# Fitting a minibinder to a helical face of a TIGR02646 family protein

How does a small protein grip a surface where hydrocarbon and polar groups sit side by side? The site here, on a TIGR02646 family protein from Enterobacterales, posed that problem. Its helices and neighboring loops offered nonpolar side chains to cover, mixed with hydroxyls, amides and carboxylates that would need water or a partner.

The target had this sequence: MRQIIKNKEPIELTTYKKIKDAEYDGPNFTPVKAIVRSSLLNEQGFLCAYCMRRINFETMKIEHWACQQKHPNHQLDYANLLACCLGHEGCSPHEQTCDTLKGSCELKFSPANSHHRINDIIRYDFLGEISSTDDSFNMQINKVLNLNKSRLKLNRREALKVIQAKLAEKIGSRKSAEIQKLINIYNQKNSQGKFFEYYGIIIYYLQKKFN

The 70-residue minibinder started as: GEEEMSQEGAELYVALLKAFLARSKEYPKDTRKKIFAIFEKYLKQIENVSPDLGEEYAELLARLREALNS

Predicted structure:
Amino acid sequence: MRQIIKNKEPIELTTYKKIKDAEYDGPNFTPVKAIVRSSLLNEQGFLCAYCMRRINFETMKIEHWACQQKHPNHQLDYANLLACCLGHEGCSPHEQTCDTLKGSCELKFSPANSHHRINDIIRYDFLGEISSTDDSFNMQINKVLNLNKSRLKLNRREALKVIQAKLAEKIGSRKSAEIQKLINIYNQKNSQGKFFEYYGIIIYYLQKKFN
Amino acid sequence: GEEEMSQEGAELYVALLKAFLARSKEYPKDTRKKIFAIFEKYLKQIENVSPDLGEEYAELLARLREALNS
């Protein structure tokens, strides 16, 4: 999980919200929903907001961080909307992750809220486990989002191996300036507008090496 | 349901397509194609509501299609 810098609200959503009694999935929402999906993918570099797996236009769900059931007045608030993976939808609850498992549950912090400082409270280990320095949010990472499911830990370990292999291409230790250059590369979208899959653990690893 | 599109709905779709066309290059080409396909589905419904709005909508779709191929 890593901070999302929100785009400006798409004008198509702003236009839709001028309609009397406008609601999420209401009449004529289909093209607006597609534009919102595309804007969310763009700002997230085609990664799930919670687990950071690769997502695409066809393989995503729009997540309401403040859920529609409990927060109906936020259903069209762009700052409340995230792109998420399918989270093993249709499988048993213990297989489900991210927004699919979360449902109408509350979360203490949002990756899309800069005041929550998500990058400062998320930690990774070399086994691919994710945790939080906040005990309540750490519980939610495991129970509400299921982000330490065996498959997700394995996928984060594989992403970590990519950066470890890159560092091994050069004999000797790297200078702090070289590590910072790698951090800057992974913090940027590529030419296709994508972040590297699971790049949160990569940045966390590089930052620890910097120390 | 297959409810008839209202005049206000047809006007909204024209406005949404105009807004998207003006900013379509901000999206990846593959994404532009997918959103184009979504807008294209409503052409017949808009034409049934208003031939004038349908003509405008069809012209906007043609401009967006050209932008996809150029």
């Amino acid at each position: 999980m890593r901070q999302i810098i929100k785009n400006k609200e798409p004008i198509e959503l702003t236009t839709y919200k001028k309609i009397k009694d406008a609601e999420y999935d209401g009449p004529n929402f289909t093209p607006v929903k597609a534009i919102v999906r595309s804007s969310l993918l763009n700002e997230q570099g085609f990664l799930c907001a919670y687990c950071m797996r690769r997502i695409n236009f066809e393989t995503m769900k729009i997540e309401h961080w403040a859920c529609q059931q409990k927060h109906p007045n936020h259903q069209l608030d762009y700052a409340n909307l995230l792109a998420c993976c399918l989270g093993h939808e249709g499988c048993s609850p213990h297989e489900q992750t991210c927004d699919t498992l979360k449902g109408s549950c509350e979360l203490k912090f949002s990756p899309a809220n800069s005041h929550h400082r998500i990058n400062d409270i998320i930690r990774y280990d070399f086994l691919g486990e994710i945790s939080s320095t906040d005990d309540s949010f750490n519980m939610q990472i495991n129970k509400v989002l299921n982000l330490n499911k065996s498959r997700l830990k394995l996928n984060r370990r594989e992403a970590l191996k990519v950066i470890q292999a890159k560092l091994a291409e050069k004999i000797g230790s790297r200078k702090s300036a070289e590590i910072q250059k790698l951090i800057n590369i992974y913090n940027q979208k590529n030419s296709q507008g994508k972040f590297f899959e699971y790049y949160g653990i990569i940045i966390y690893y590089l930052q620890k090496k910097f120390n | 349901g297959e409810e008839e599109m209202s005049q206000e709905g047809a006007e909204l779709y024209v406005a949404l397509l105009k807004a998207f066309l003006a900013r379509s290059k901000e999206y990846p080409k593959d994404t532009r194609k997918k959103i184009f396909a979504i807008f294209e589905k409503y052409l017949k419904q808009i034409e049934n509501v208003s031939p004038d709005l349908g003509e405008e909508y069809a012209e906007l779709l043609a401009r967006l299609r050209e932008a996809l191929n150029s």

Every structure and every gain, loss or tie that follows was computed rather than measured. Each design was made from the current lead and compared with it.

## I38A

Scoring of I38A placed its predicted binding far below that of the current lead, our starting sequence. Ile38, in the binder's second helix, had rested against the target's Thr30 and Pro31. With alanine there, the model could not settle on a reliable bound arrangement, so we had no new contacts to inspect. Alanine offers only a methyl group, and the likely reading was that this patch needed more hydrocarbon to cover it.

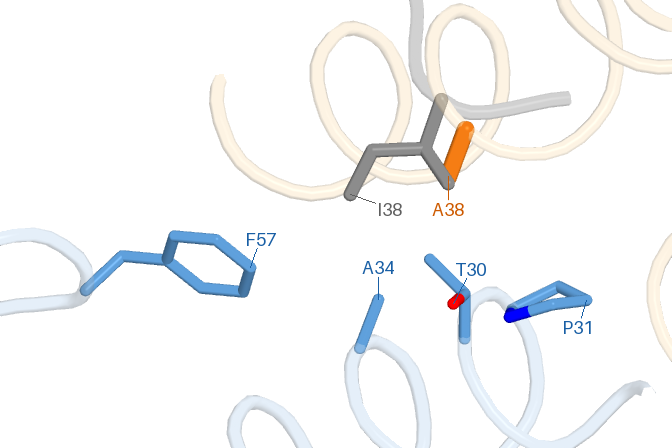
The I38A site with target Thr30, Pro31, Ala34 and Phe57; in the close-ups, the old side chain is gray, the new one orange and the target blue. Here and below, any dashes link polar atoms that lie close in one sampled model; the text follows the consensus of the predictions, so the two can differ.

## F39N

The F39N variant, set against the current lead, was predicted to be a much weaker binder. Phe39, next along the same helix, had lain against the target's Pro31 and Ile35. With asparagine, the placement of the binder again became uncertain. Neither of those target side chains can hydrogen-bond to an amide, so we had probably traded a broad nonpolar surface for a small polar group without a partner.

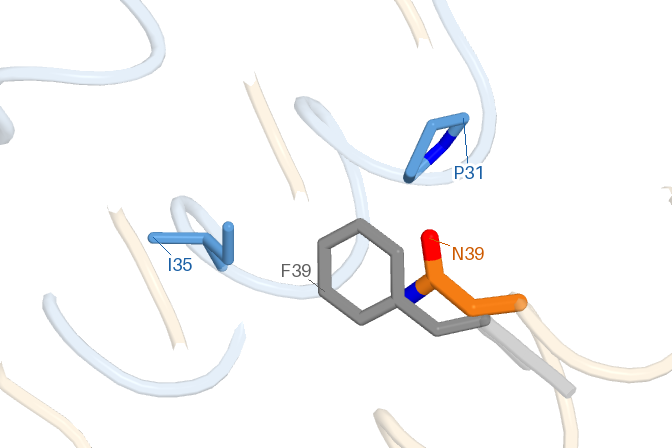
F39N beside target Pro31 and Ile35.

## L12F

When introduced into the binder's first helix, L12F impaired predicted binding. Leu12 had touched the target's Ile19 and Asn28. Phenylalanine kept both and also reached Thr15, Tyr16 and Val32, while the binder's Leu16 lost Thr15 and picked up Pro31. Notice that touching more of the target did not mean fitting it better. The rigid ring may have crowded its neighbor, although the contacts alone did not settle the cause.

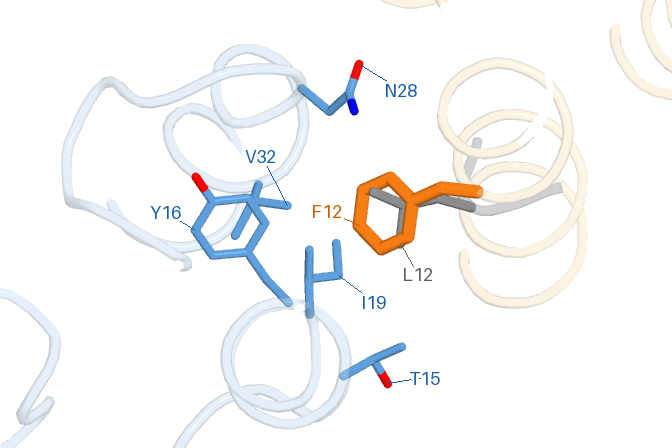
L12F among target Thr15, Tyr16, Ile19, Asn28 and Val32.

## L16I

L16I came out of the calculation as affinity-lowering. One turn along the first helix, Leu16 had met the target's Glu12, Thr15 and Val32. Isoleucine let go of Thr15, and the binder's Leu12 gained that contact while losing Asn28. These two side chains are isomers, so shape was the probable issue: isoleucine branches close to the backbone, whereas leucine carries its fork farther out.

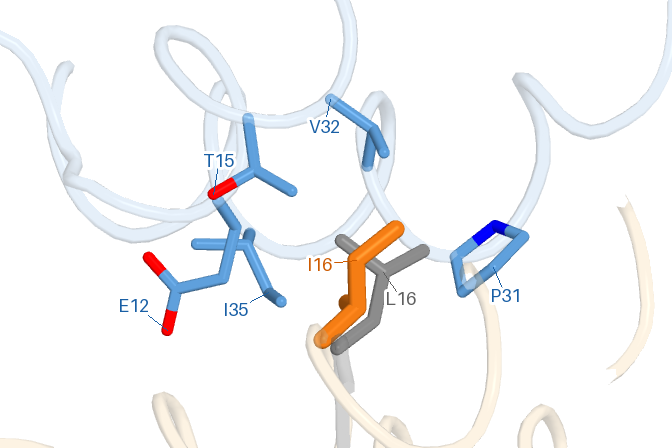
L16I with target Glu12, Thr15, Pro31, Val32 and Ile35.

## F20V

Scoring put F20V below the current lead in predicted binding. Phe20, also in the first helix, had leaned on the target's Ile35 and made a backbone hydrogen bond with its Glu12. Valine kept the nonpolar contact but lost the bond. Elsewhere, the binder's Leu16, Ile35 and Phe39 lost contact with the target's Thr15, Ala34 and Ile35, respectively. That spread suggested that the large ring helped seat both helices.

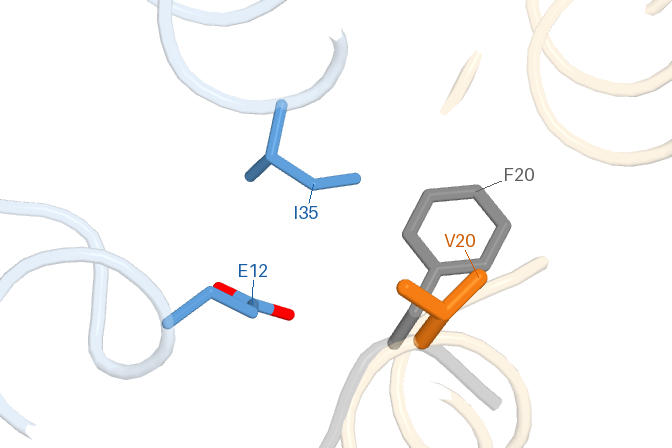
F20V near target Glu12 and Ile35.

## F39E

The F39E variant was expected to bind far more weakly than the current lead. Where phenylalanine had covered the target's Pro31 and Ile35, glutamate only grazed them, and the neighboring binder residue, Ile38, lost Pro31 as well. A carboxylate is costly to pull out of water, and this patch offered nothing in return. Together with the asparagine result, that argued for a substantial nonpolar side chain here.

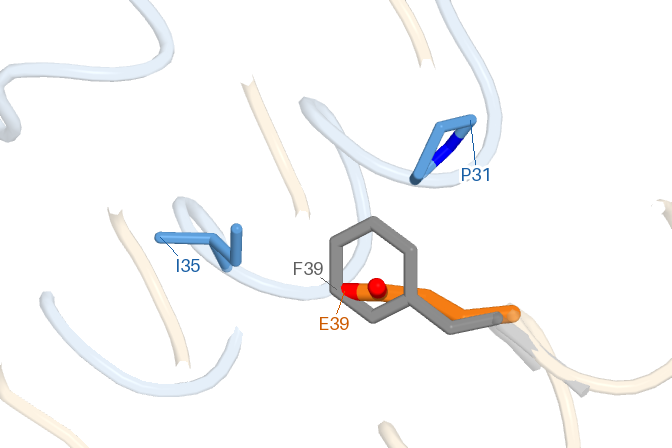
F39E facing target Pro31 and Ile35.

## A67V

Introducing A67V improved predicted binding, and this design became the current lead. Position 67 lay in the binder's third helix, where neither alanine nor valine made a lasting contact with the target. The interface therefore did not explain the gain. Better packing within the binder was conceivable, but remained a guess.

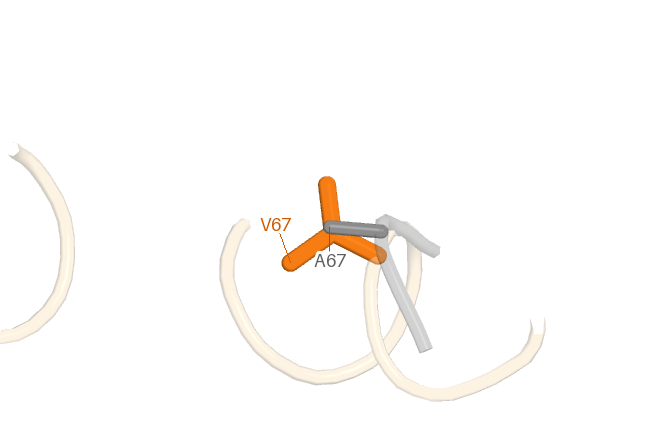
A67V, with no target residue near enough to be drawn.

## Y13L

Y13L was computed to be affinity-enhancing and joined A67V in the current lead. In the first helix, Tyr13 had hydrogen-bonded to the target's Asn28 and rested against both Asn28 and Pro31. Leucine retained only the packing with Asn28. Meanwhile the binder's Leu12 lost Asn28, and its Tyr42 came into contact with Pro31.

Why would giving up a hydrogen bond help? Such a bond competes with water and can be worth little overall. Perhaps the smaller leucine let the surrounding side chains settle more comfortably.

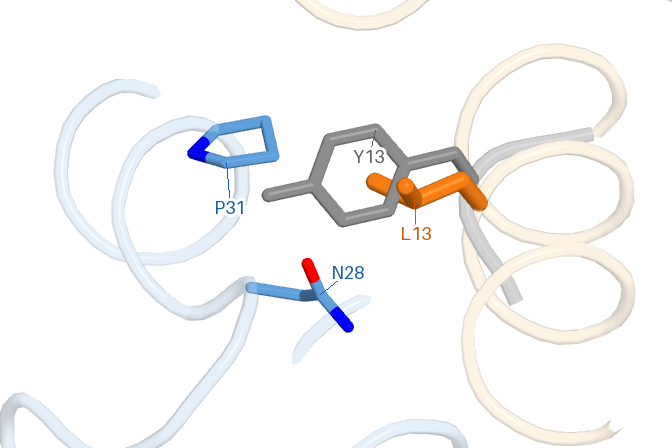
Y13L beside target Asn28 and Pro31.

## T31H

Scoring placed T31H above the current lead in predicted binding, so it too was carried forward. Thr31, in the binder's second helix, had touched only the target's Phe57. Histidine kept that contact, extended to Phe46 and Ser38, and hydrogen-bonded to the serine. The binder's loop residue Tyr27 also gained the target's Ile35. An imidazole combines a flat aromatic face with polar nitrogens, which plausibly suited a spot where phenyl rings lay near a hydroxyl.

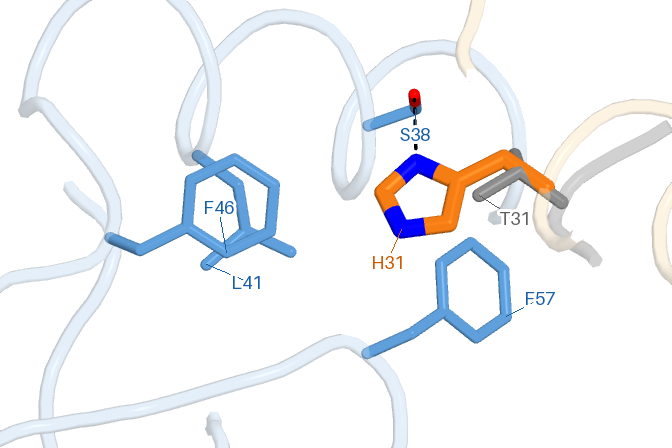
T31H with target Ser38, Leu41, Phe46 and Phe57.

## F20L

The F20L variant, compared with the current lead, was a weaker binder in the model. Leucine lost Phe20's contact with the target's Ile35 and the backbone hydrogen bond with Glu12, which it now merely brushed. Both valine and leucine had thus fallen short. Hydrophobicity alone seemed insufficient, and the ring's size and shape may have held the backbone in position for that bond.

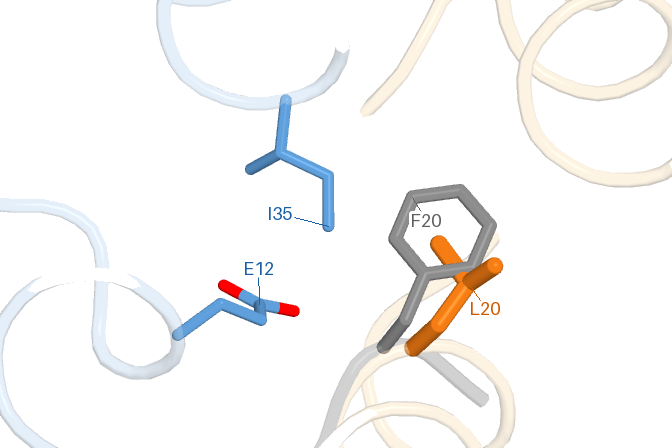
F20L near target Glu12 and Ile35.

## Y42D

When introduced into the second helix, Y42D had essentially no effect on predicted binding, and it was not kept. Tyr42 had touched the target's Pro31, whereas aspartate had no persistent partner on the target. This contact appeared dispensable, which cautioned against crediting it for the earlier gain from Y13L. Presumably the carboxylate could stay in water here.

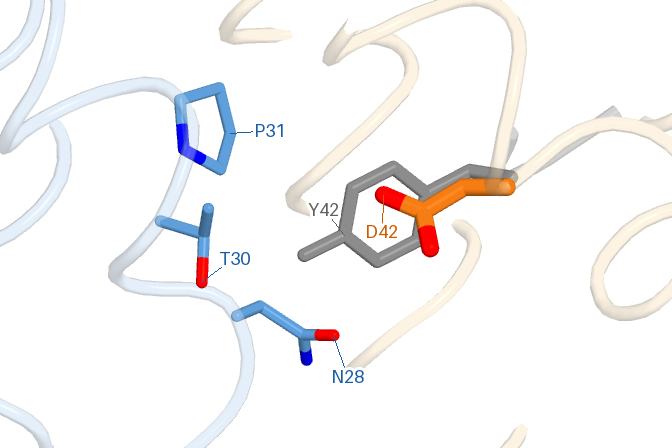
Y42D with target Asn28, Thr30 and Pro31.

## I35M

I35M was predicted to be strongly affinity-lowering. The binder's Ile35, in the second helix, had sat against the target's Ala34 and Ile35. Methionine kept both and added Pro31, but contacts fell away nearby: binder Tyr27 lost target Ile35, His31 lost Phe46, and Lys34 lost its packing against Glu58. The longer, more flexible side chain may have shifted this stretch of the binder out of its close fit.

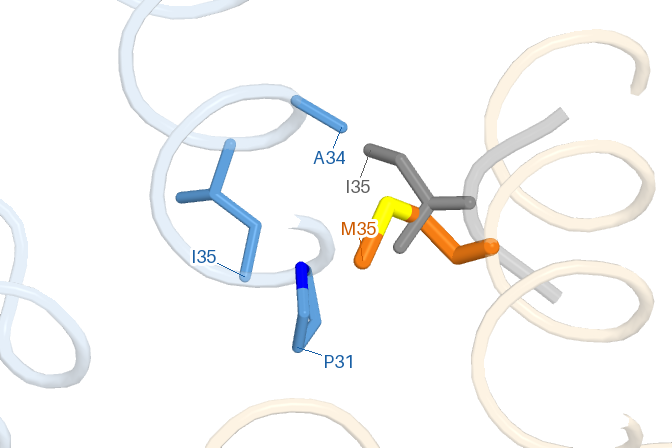
Binder mutation I35M against target Pro31, Ala34 and Ile35.

## A19S

Scoring left A19S about level with the current lead in predicted binding, and alanine stayed. At this position in the first helix, both residues touched the target's Glu12. Serine's hydroxyl brought no new hydrogen bond to that carboxylate, and either small side chain seemed to fit.

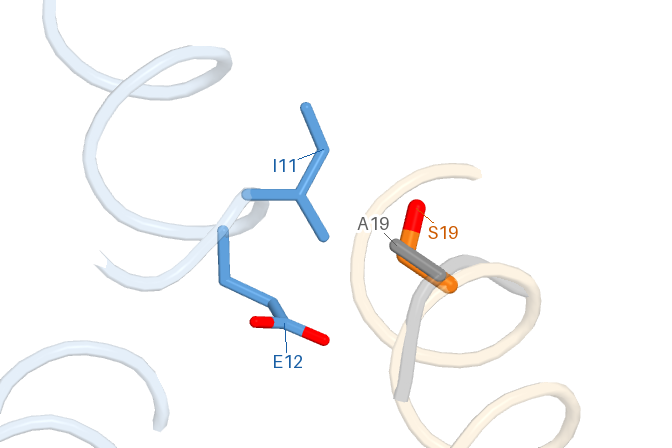
A19S next to target Ile11 and Glu12.

## S70Q

The S70Q variant was modelled as a roughly equivalent binder and was not adopted. This was the binder's final residue, beyond the third helix, and neither serine nor glutamine held any contact with the target. A tie was unsurprising for a polar exchange away from the interface.

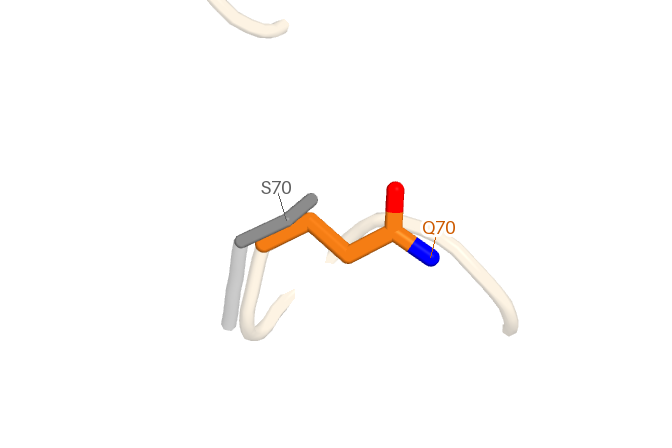
S70Q, with no target residue within drawing range.

## H31D

Introducing H31D weakened predicted binding, so histidine remained. Aspartate preserved the hydrogen bond to the target's Ser38 and the contacts with Ser38 and Phe57. It lost Phe46, while the binder's Ile35 gained Phe57. Evidently the hydrogen bond was not enough. Neither threonine nor aspartate had reached Phe46, which pointed to the value of histidine's ring, and a negative charge beside nonpolar surface may have added a penalty.

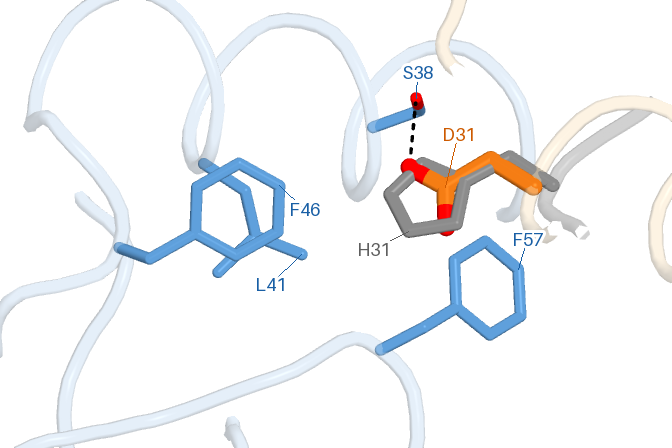
H31D with target Ser38, Leu41, Phe46 and Phe57.

## What this target wants from a binder

The best design carried Y13L+T31H+A67V. It had a confidently modelled interface and was predicted to bind far better than the starting sequence.

Its sequence was: GEEEMSQEGAELLVALLKAFLARSKEYPKDHRKKIFAIFEKYLKQIENVSPDLGEEYAELLARLREVLNS

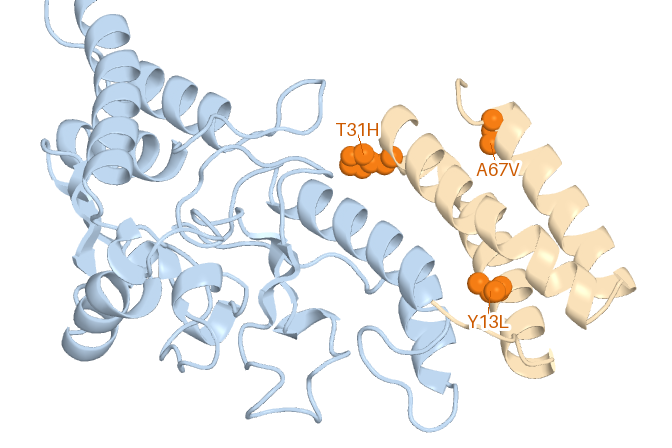
The final complex, with the target pale blue, the binder pale orange and the side chains that differ from the start as orange spheres.

Above all, the predictions favored a closely fitted nonpolar set on the binder's second helix: Ile35, Ile38 and Phe39, covering the target's Thr30, Pro31, Ala34 and Ile35. Nearby they preferred His31, whose ring could meet the target's Phe46 and Phe57 while hydrogen-bonding to Ser38. The binder's Lys34 formed a salt bridge with target Glu58 and its Tyr27 touched target Ile35 and Ser38, although neither was tested by mutation.

On the first helix, the predictions favored leucines at 12, 13 and 16, and phenylalanine at 20 with its backbone hydrogen bond to target Glu12. Positions 19, 42 and 70 tolerated the changes tried, and valine was preferred at 67 for reasons the contacts did not reveal.

The changes to avoid, according to the predictions, were polar or charged groups at binder position 39, smaller side chains at 20 or 38, and aspartate at 31. Even nonpolar replacements were disfavored at 12, 16 and 35, where they disturbed their neighbors' contacts. The modelled target rewarded side chains whose shapes fitted together, with a polar group where it had a partner to offer.